Researcher: What is the starting design, and how does it sit?

The target, methyltransferase type 11: MKILDLGCGNKKYKSKDNVVVGVDNVKLKNVDIAHDLNKFPYPFKKNEFDLIYTSHALEHLDNLDDVFQELIRITKPGGRILIRVPHFSCGVSYRDPTHKRLFSYFTFDYFTDECFYTKSKFKIIIRRLNFTRQNFTFLNYIFNPIINLSPLLYERFFCWILPCAEVIAELEVRK

The starting nanobody: QVQLQESGGGLVQAGGSLRLSCAASGNISSTDIFGWYRQAPGKEREFVAAILYSGRAFYADSVKGRFTISRDNAKNTVYLQMNSLKPEDTAVYYCASDAGEYWGQGTQVTVSS

Backbone model:
Amino acid sequence: MKILDLGCGNKKYKSKDNVVVGVDNVKLKNVDIAHDLNKFPYPFKKNEFDLIYTSHALEHLDNLDDVFQELIRITKPGGRILIRVPHFSCGVSYRDPTHKRLFSYFTFDYFTDECFYTKSKFKIIIRRLNFTRQNFTFLNYIFNPIINLSPLLYERFFCWILPCAEVIAELEVRK
Amino acid sequence: QVQLQESGGGLVQAGGSLRLSCAASGNISSTDIFGWYRQAPGKEREFVAAILYSGRAFYADSVKGRFTISRDNAKNTVYLQMNSLKPEDTAVYYCASDAGEYWGQGTQVTVSS
């Protein structure tokens, strides 16, 4: 099993068996490979990884479809991409000036076979809203079932009075 | 902050079975990778199995077909069903979250010949 941590920052998942490889733009102490994630190709072989993990990194990148094309190349057929990104209702989406885009629960629908405007196509295995990341996490037991009952109604009518922190997705690479 | 507590280890004869459990608590919201690792005396810690929130599982070659990882997302509990145990499976088994960021204390599994 081989995992890529895309945009790993100061933290990375690490095992002694080199199960996890961390990549980021900057040469931080815990980064295995420093590489500008807006520059392609990434320094990895075709079909190298079983799993790609990326947490709060994709919102900083220039072209999401180009990034996803590269993730498809380096991920094994049937491999998985685990994604965490800020939800557009979360305050961090506005306070961080390095963000290039906002994410909705439905953003990943644009990277399926039903979309004609993108090159990258995945199967969505899991998609969820997560109410809070770090503070008052017991509220997730209350609000996560509620906001995930109908993400469409939540995003249309309620997200501005009850904002959530992130969108979480598991995508399957089909090639 | 995730806390992990393993249980279910013990002594078993070769060819026997054990079921390990790992109860997770704390900040356990969604998409975390849970896994089992083991460390035999005098050896490096090695990967055994991992499971995604979706139920997709991954196994080390040495345990494929004998071990089954599963998770109950409602209980925040991960299981390792170990069948056809061999003396070579003797180790301390560790539950891990986020591919090694959080670790349990470990549970001893001893397989006698």

Modeller: All structures and binding changes here are computed, from a model that scores predicted interfaces, and none is measured. Numbering runs sequentially along each chain, without antibody conventions.

In the binder's CDR1, Asn27 and Ile28 rest against target Thr137 and Tyr141, while Asp32 forms a salt bridge with target Arg84. In CDR2, Leu52 lies among target Leu51, Arg80, Leu82 and Glu170, and Ser54 hydrogen-bonds to that arginine and glutamate. Binder Phe47, Ala50 and Phe58 gather around target Met1.

Researcher: What does D32S do in the first round?

Modeller: Computed binding goes down sharply. Binder Asp32 pairs with target Arg84, but with serine the model cannot place the nanobody reliably. A short, neutral side chain probably offers nothing to replace that salt bridge.

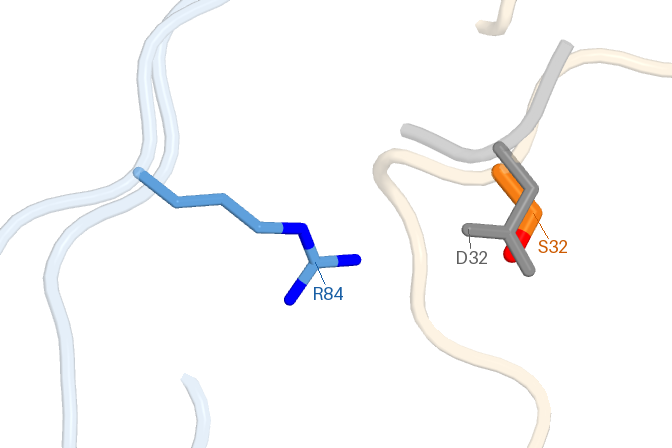
D32S overlaid on the earlier pose beside target Arg84, with the old side chain gray, the new one orange and target residues blue. Only one of the repeated predictions is pictured each time, with dashes for its possible hydrogen bonds; the text follows the consensus of the predictions, so the two can differ.

Researcher: And Y53K, in CDR2?

Modeller: It ranks far worse. The binder's tyrosine lies against target Ile126 and Arg128, whereas lysine leaves the pose uncertain. Losing the broad ring and bringing a positive charge near an arginine may both hurt.

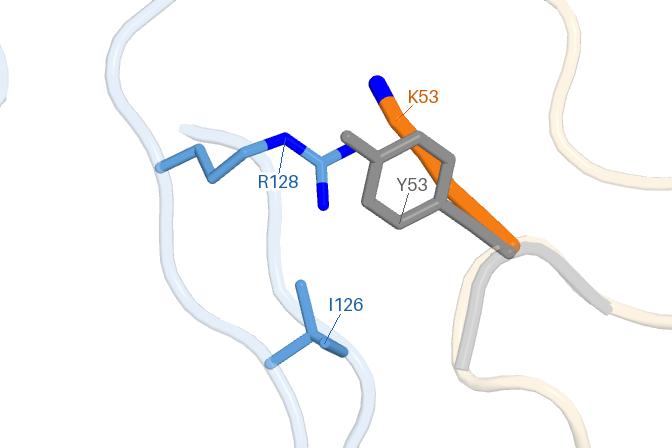
Y53K overlaid on the earlier pose, with target Ile126 and Arg128.

Researcher: How does A99V fare, in CDR3?

Modeller: It is a far better predicted binder. Binder Ala99 only grazes target Ile3 and Val20, while valine settles against target Val20 and Tyr53. Its extra methyl groups likely fill a hydrophobic patch that alanine underuses. Other contacts rearrange too, with binder Arg45 gaining a backbone hydrogen bond to target Lys16. This becomes the parent sequence, the design that further substitutions build on.

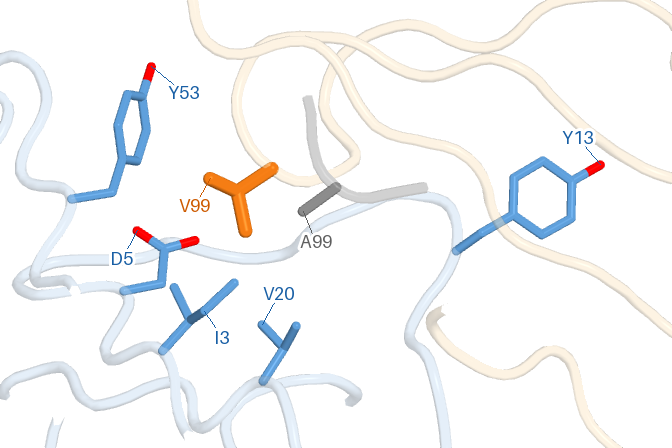
A99V with target Ile3, Asp5, Tyr13, Val20 and Tyr53.

Researcher: What about D32Q+D98N?

Modeller: The pair is superior by the score. Both binder aspartates give up salt bridges to target Arg84. Gln32 instead lies along target Leu82 and Ile168 and hydrogen-bonds to the backbone of target Ala169, while binder Asn98 touches and hydrogen-bonds to target Tyr53. Charge at position 32 is therefore dispensable here, perhaps because glutamine has the reach that serine lacks. The two substitutions share the credit, and both join the parent sequence.

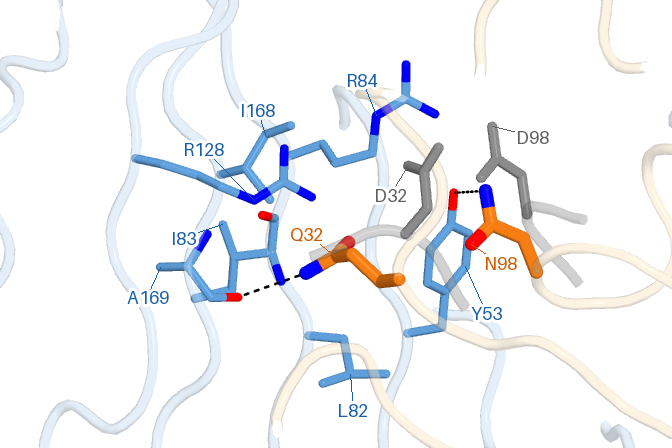
D32Q+D98N with target Tyr53, Leu82, Ile83, Arg84, Arg128, Ile168 and Ala169.

Researcher: What happens with S29D+Y53W?

Modeller: It is computed to be strongly unfavorable. Binder Ser29 hydrogen-bonds to target Asn130 and Asn140 and, through its backbone, to target Arg128. Aspartate trades these for a salt bridge with target Arg84, and comes close to the like charge of target Glu166. Binder Trp53 keeps target Ile126 but loses Arg128. The disturbed CDR1 looks suspect, though this round cannot separate the substitutions.

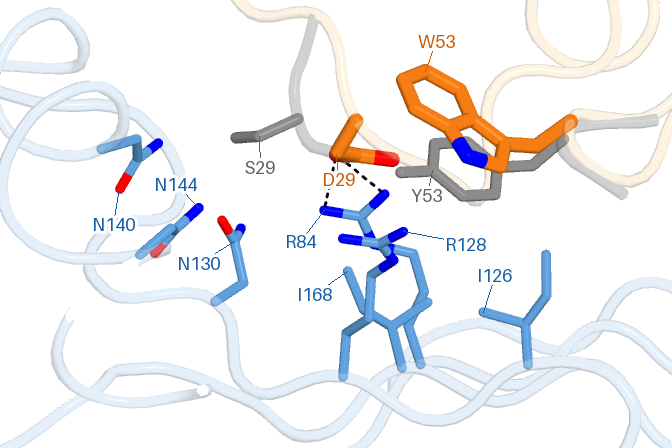
S29D+Y53W with target Arg84, Ile126, Arg128, Asn130, Asn140, Asn144 and Ile168.

Researcher: And S29D+I33M+F58W?

Modeller: This is a much poorer predicted binder. The pose shifts, and binder Asp29 makes the same trade. Binder Met33 leaves target Leu82 for Met1, Ile3 and Leu51, while binder Trp58 meets target Met1, Asp50 and Arg80. The recurring loss of CDR1 hydrogen bonds points toward the aspartate.

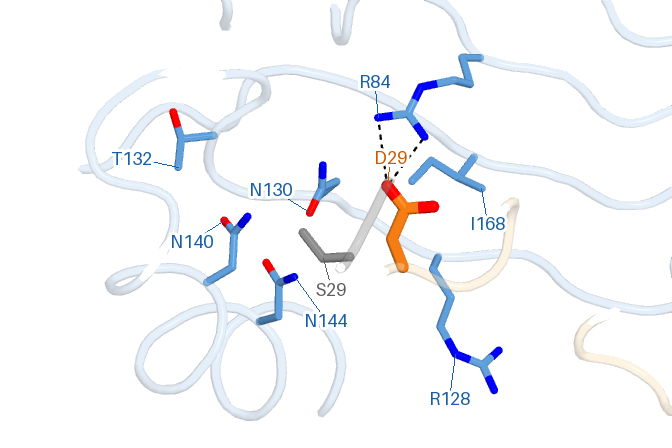
S29D with target Arg84, Arg128, Asn130, Thr132, Asn140, Asn144 and Ile168.

Researcher: How does S29T+L52M+G100D compare?

Modeller: It is far inferior by the score. Binder Thr29 keeps serine's bonds except the one to target Asn130, and binder Ser30 and Gln32 also lose hydrogen bonds. Binder Met52 retains leucine's neighbors, and Asp100 meets target Tyr13. These modest changes do not clearly explain so large a drop.

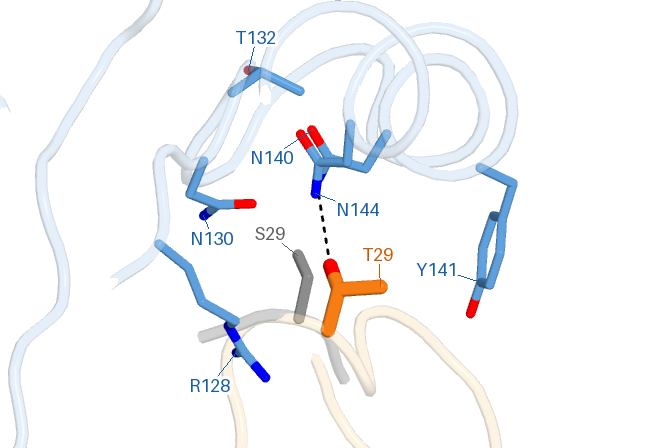
S29T with target Arg128, Asn130, Thr132, Asn140, Tyr141 and Asn144.

Researcher: What does Y53W do alone?

Modeller: It ranks about level, so the parent sequence stays. Tryptophan covers target Ile126 and Arg128 as tyrosine does, suggesting that either aromatic ring serves. That points to S29D as the main problem in their earlier pairing.

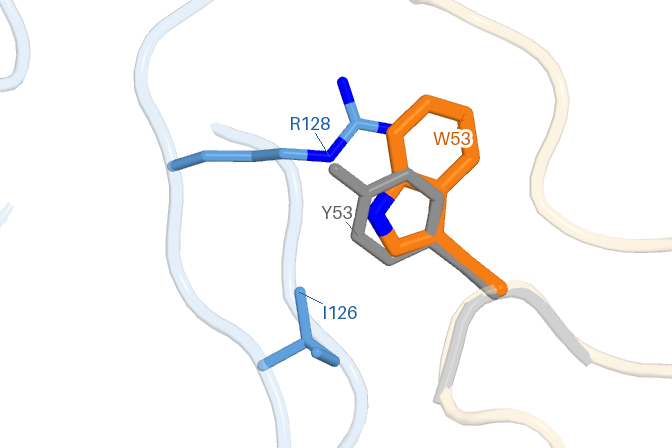
Y53W with target Ile126 and Arg128.

Researcher: What comes of N27R+S29D+S54Y?

Modeller: Computed binding goes down steeply, and no dependable arrangement emerges. Besides Ser29, the binder gives up Asn27, which bonds to the backbone of target Arg133, and Ser54, which bonds to target Arg80 and Glu170. Bulky replacements may not fit these polar sites, but the suspect aspartate prevents separate blame.

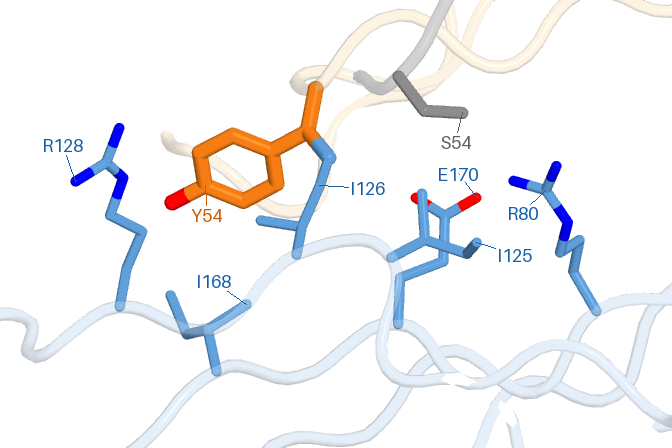
S54Y with target Arg80, Ile125, Ile126, Arg128, Ile168 and Glu170.

Researcher: And I33M+F58Y+G100A?

Modeller: The ranking is essentially unchanged. Binder Met33 exchanges target Leu82 for Leu51, while binder Tyr58 keeps target Met1 and lets go of Leu51. Binder Ala100, like glycine, only brushes the target. Contacts seem merely redistributed, and none of these substitutions is kept.

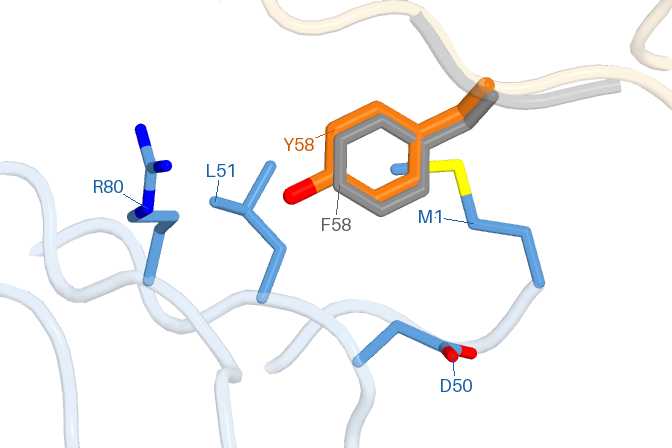
F58Y with target Met1, Asp50, Leu51 and Arg80.

Researcher: What about Y53W+F58W?

Modeller: By the score it is about even with the parent sequence, which stays. Binder Trp53 touches target Ile126 without Arg128, and binder Trp58 holds target Met1 while swapping Leu51 for Asp50. Larger rings appear tolerated, with no evident benefit.

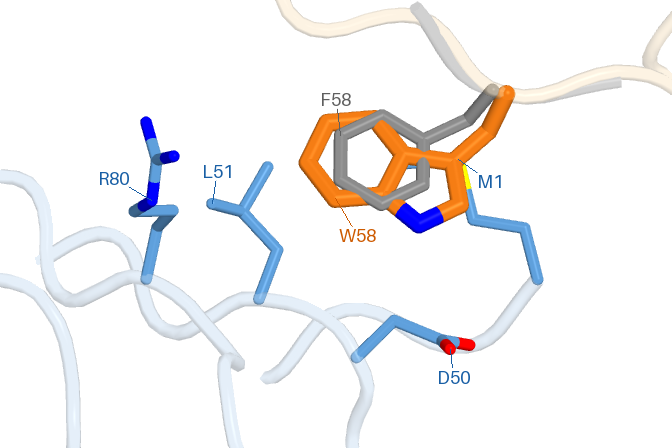
F58W with target Met1, Asp50, Leu51 and Arg80.

Researcher: How does S30R do, in CDR1?

Modeller: It ranks much worse. Binder Ser30 hydrogen-bonds to target Asn130 and Glu166, but arginine finds no lasting partner, and neighboring Ser29 loses its bond to target Asn140. The long side chain probably fits poorly where this loop meets the target, despite the nearby glutamate.

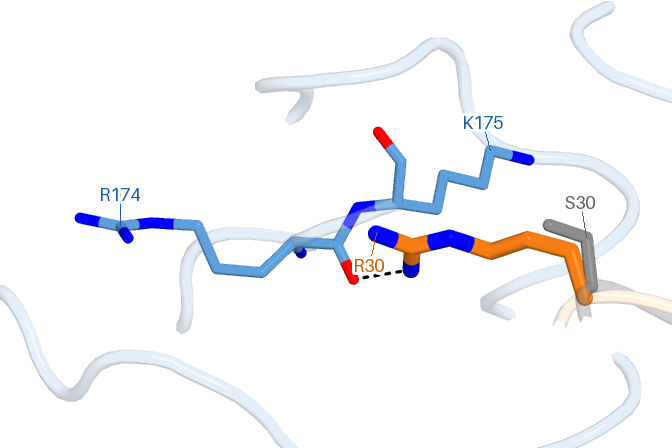
S30R with target Arg174 and Lys175, the old binder overlaid on the new pose.

Researcher: And G26S+L52D+G100E?

Modeller: The combination is computed to be highly unfavorable, and its placement is unresolved. Binder Gly26 and Gly100 have only marginal contacts, whereas Leu52 sits against target Leu51 and Leu82. Putting a carboxylate there, close to target Glu170, is a plausible cause, though losing the flexible glycines could matter too.

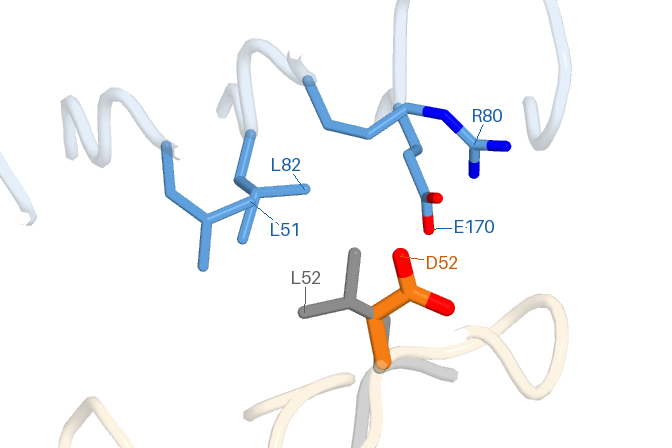
L52D overlaid on the earlier pose, with target Leu51, Arg80, Leu82 and Glu170.

Researcher: What does L52A+F58W give?

Modeller: A far poorer predicted binder, with no trustworthy pose. Since binder Trp58 is tolerated alongside Trp53, suspicion falls on Ala52. It is likely too small to fill the space leucine occupies between target Leu51, Arg80, Leu82 and Glu170.

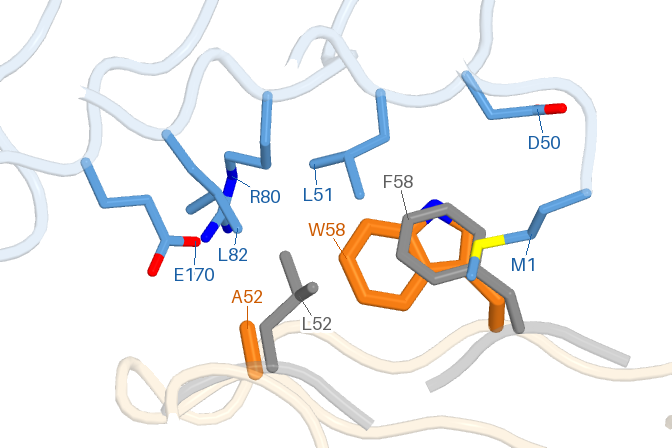
L52A+F58W with target Met1, Asp50, Leu51, Arg80, Leu82 and Glu170.

Researcher: How about T31I+I33M+F58W?

Modeller: Computed binding goes up. Binder Thr31 only skims target Arg128, whereas Ile31 bonds to it through the backbone. Binder Met33 moves from target Leu82 to Ile3 and Leu51, Trp58 lies against target Met1 and Asp50, and binder Ala50 regains that methionine. Fuller hydrophobic contact may outweigh the hydrogen bonds that binder Ser30 loses. No substitution is isolated as the cause, and all three enter the parent sequence.

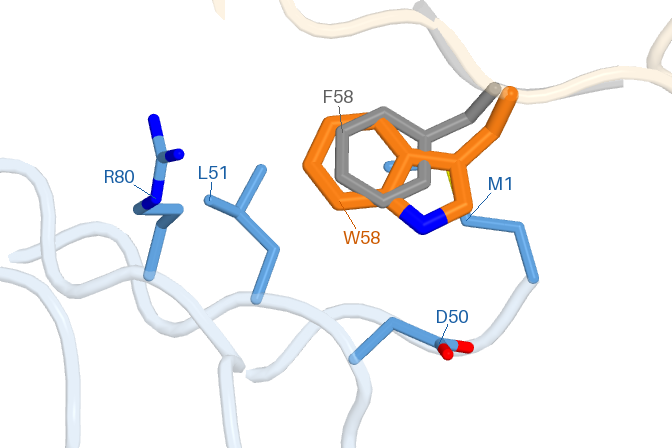
F58W with target Met1, Asp50, Leu51 and Arg80.

Researcher: And M33L+N98A?

Modeller: It is inferior by the score. Binder Leu33 keeps target Leu51 but no longer reaches Ile3, and binder Ala98 loses asparagine's contact and hydrogen bond with target Tyr53. Either loss could account for the decline.

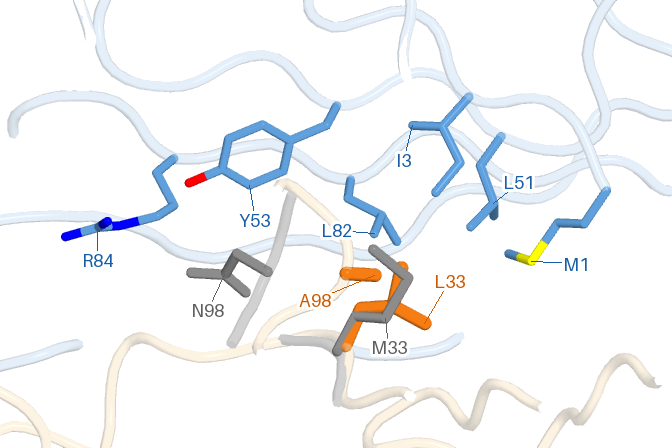
M33L+N98A with target Met1, Ile3, Leu51, Tyr53, Leu82 and Arg84.

Researcher: What does S30P do?

Modeller: It ranks worse. Binder Ser30 is only lightly engaged in this parent sequence, and proline adds contact with target Arg128 and Ile168. However, binder Ile28 loses target Tyr141, and binder Ser29 loses its bonds to target Arg128 and Asn130. The rigid ring probably reshapes the loop at its neighbors' expense.

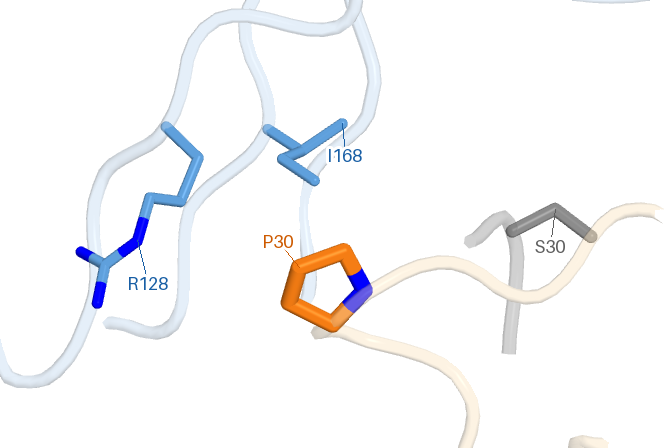
S30P with target Arg128 and Ile168, the old binder overlaid on the new pose.

Researcher: And L52Y+S54M+E101F?

Modeller: That is computed to be very unfavorable, and the model cannot settle on a pose. Tyrosine may crowd the site of binder Leu52. Methionine cannot reproduce binder Ser54's bonds to target Arg80 and Glu170, nor phenylalanine the bond from binder Glu101 to target Tyr53. Their individual effects remain unknown.

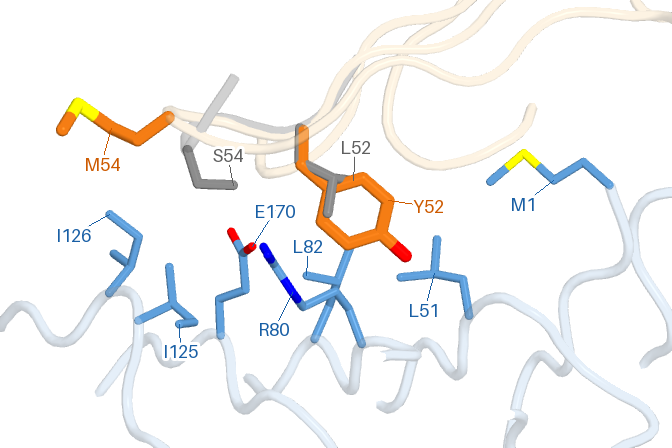
L52Y+S54M overlaid on the earlier pose, with target Met1, Leu51, Arg80, Leu82, Ile125, Ile126 and Glu170.

Researcher: Which design comes out best overall?

Modeller: The one carrying T31I+D32Q+I33M+F58W+D98N+A99V. It ranks far better than the start and has a confidently predicted interface, though whether it really binds is unknown.

Its sequence: QVQLQESGGGLVQAGGSLRLSCAASGNISSIQMFGWYRQAPGKEREFVAAILYSGRAWYADSVKGRFTISRDNAKNTVYLQMNSLKPEDTAVYYCASNVGEYWGQGTQVTVSS

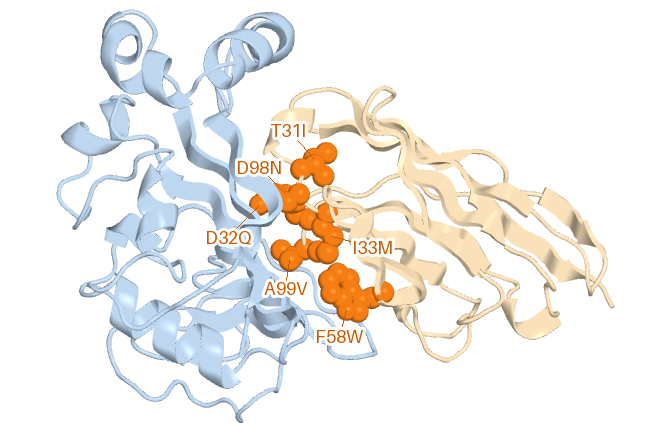
The whole final complex, with the target pale blue, the binder pale orange and side chains that differ from the start as orange spheres.

Researcher: So what does this target want from a binder?

Modeller: The predictions favor well-fitted hydrophobic side chains on the target's strands, bordered by hydrogen bonds. The clearest gain is binder Val99 against target Val20 and Tyr53. Binder position 52 appears to want leucine beside target Leu51 and Leu82, although its replacements all come with other substitutions. Aromatic rings suit binder position 53, over target Ile126, and position 58, beside target Met1. Binder Ile31, Met33 and Trp58 are favored as a group.

Among the binder's polar residues, the predictions favor Gln32 and Asn98 together over the aspartates. They also support keeping Ser29 by target Asn130 and Asn140 and, more tentatively, Ser54 by target Arg80 and Glu170. On the binder, avoid aspartate at 29, arginine or proline at 30, serine at 32, lysine at 53, and small or charged residues at 52. A new salt bridge or extra contact is unlikely to help predicted binding if it costs CDR1 its fit.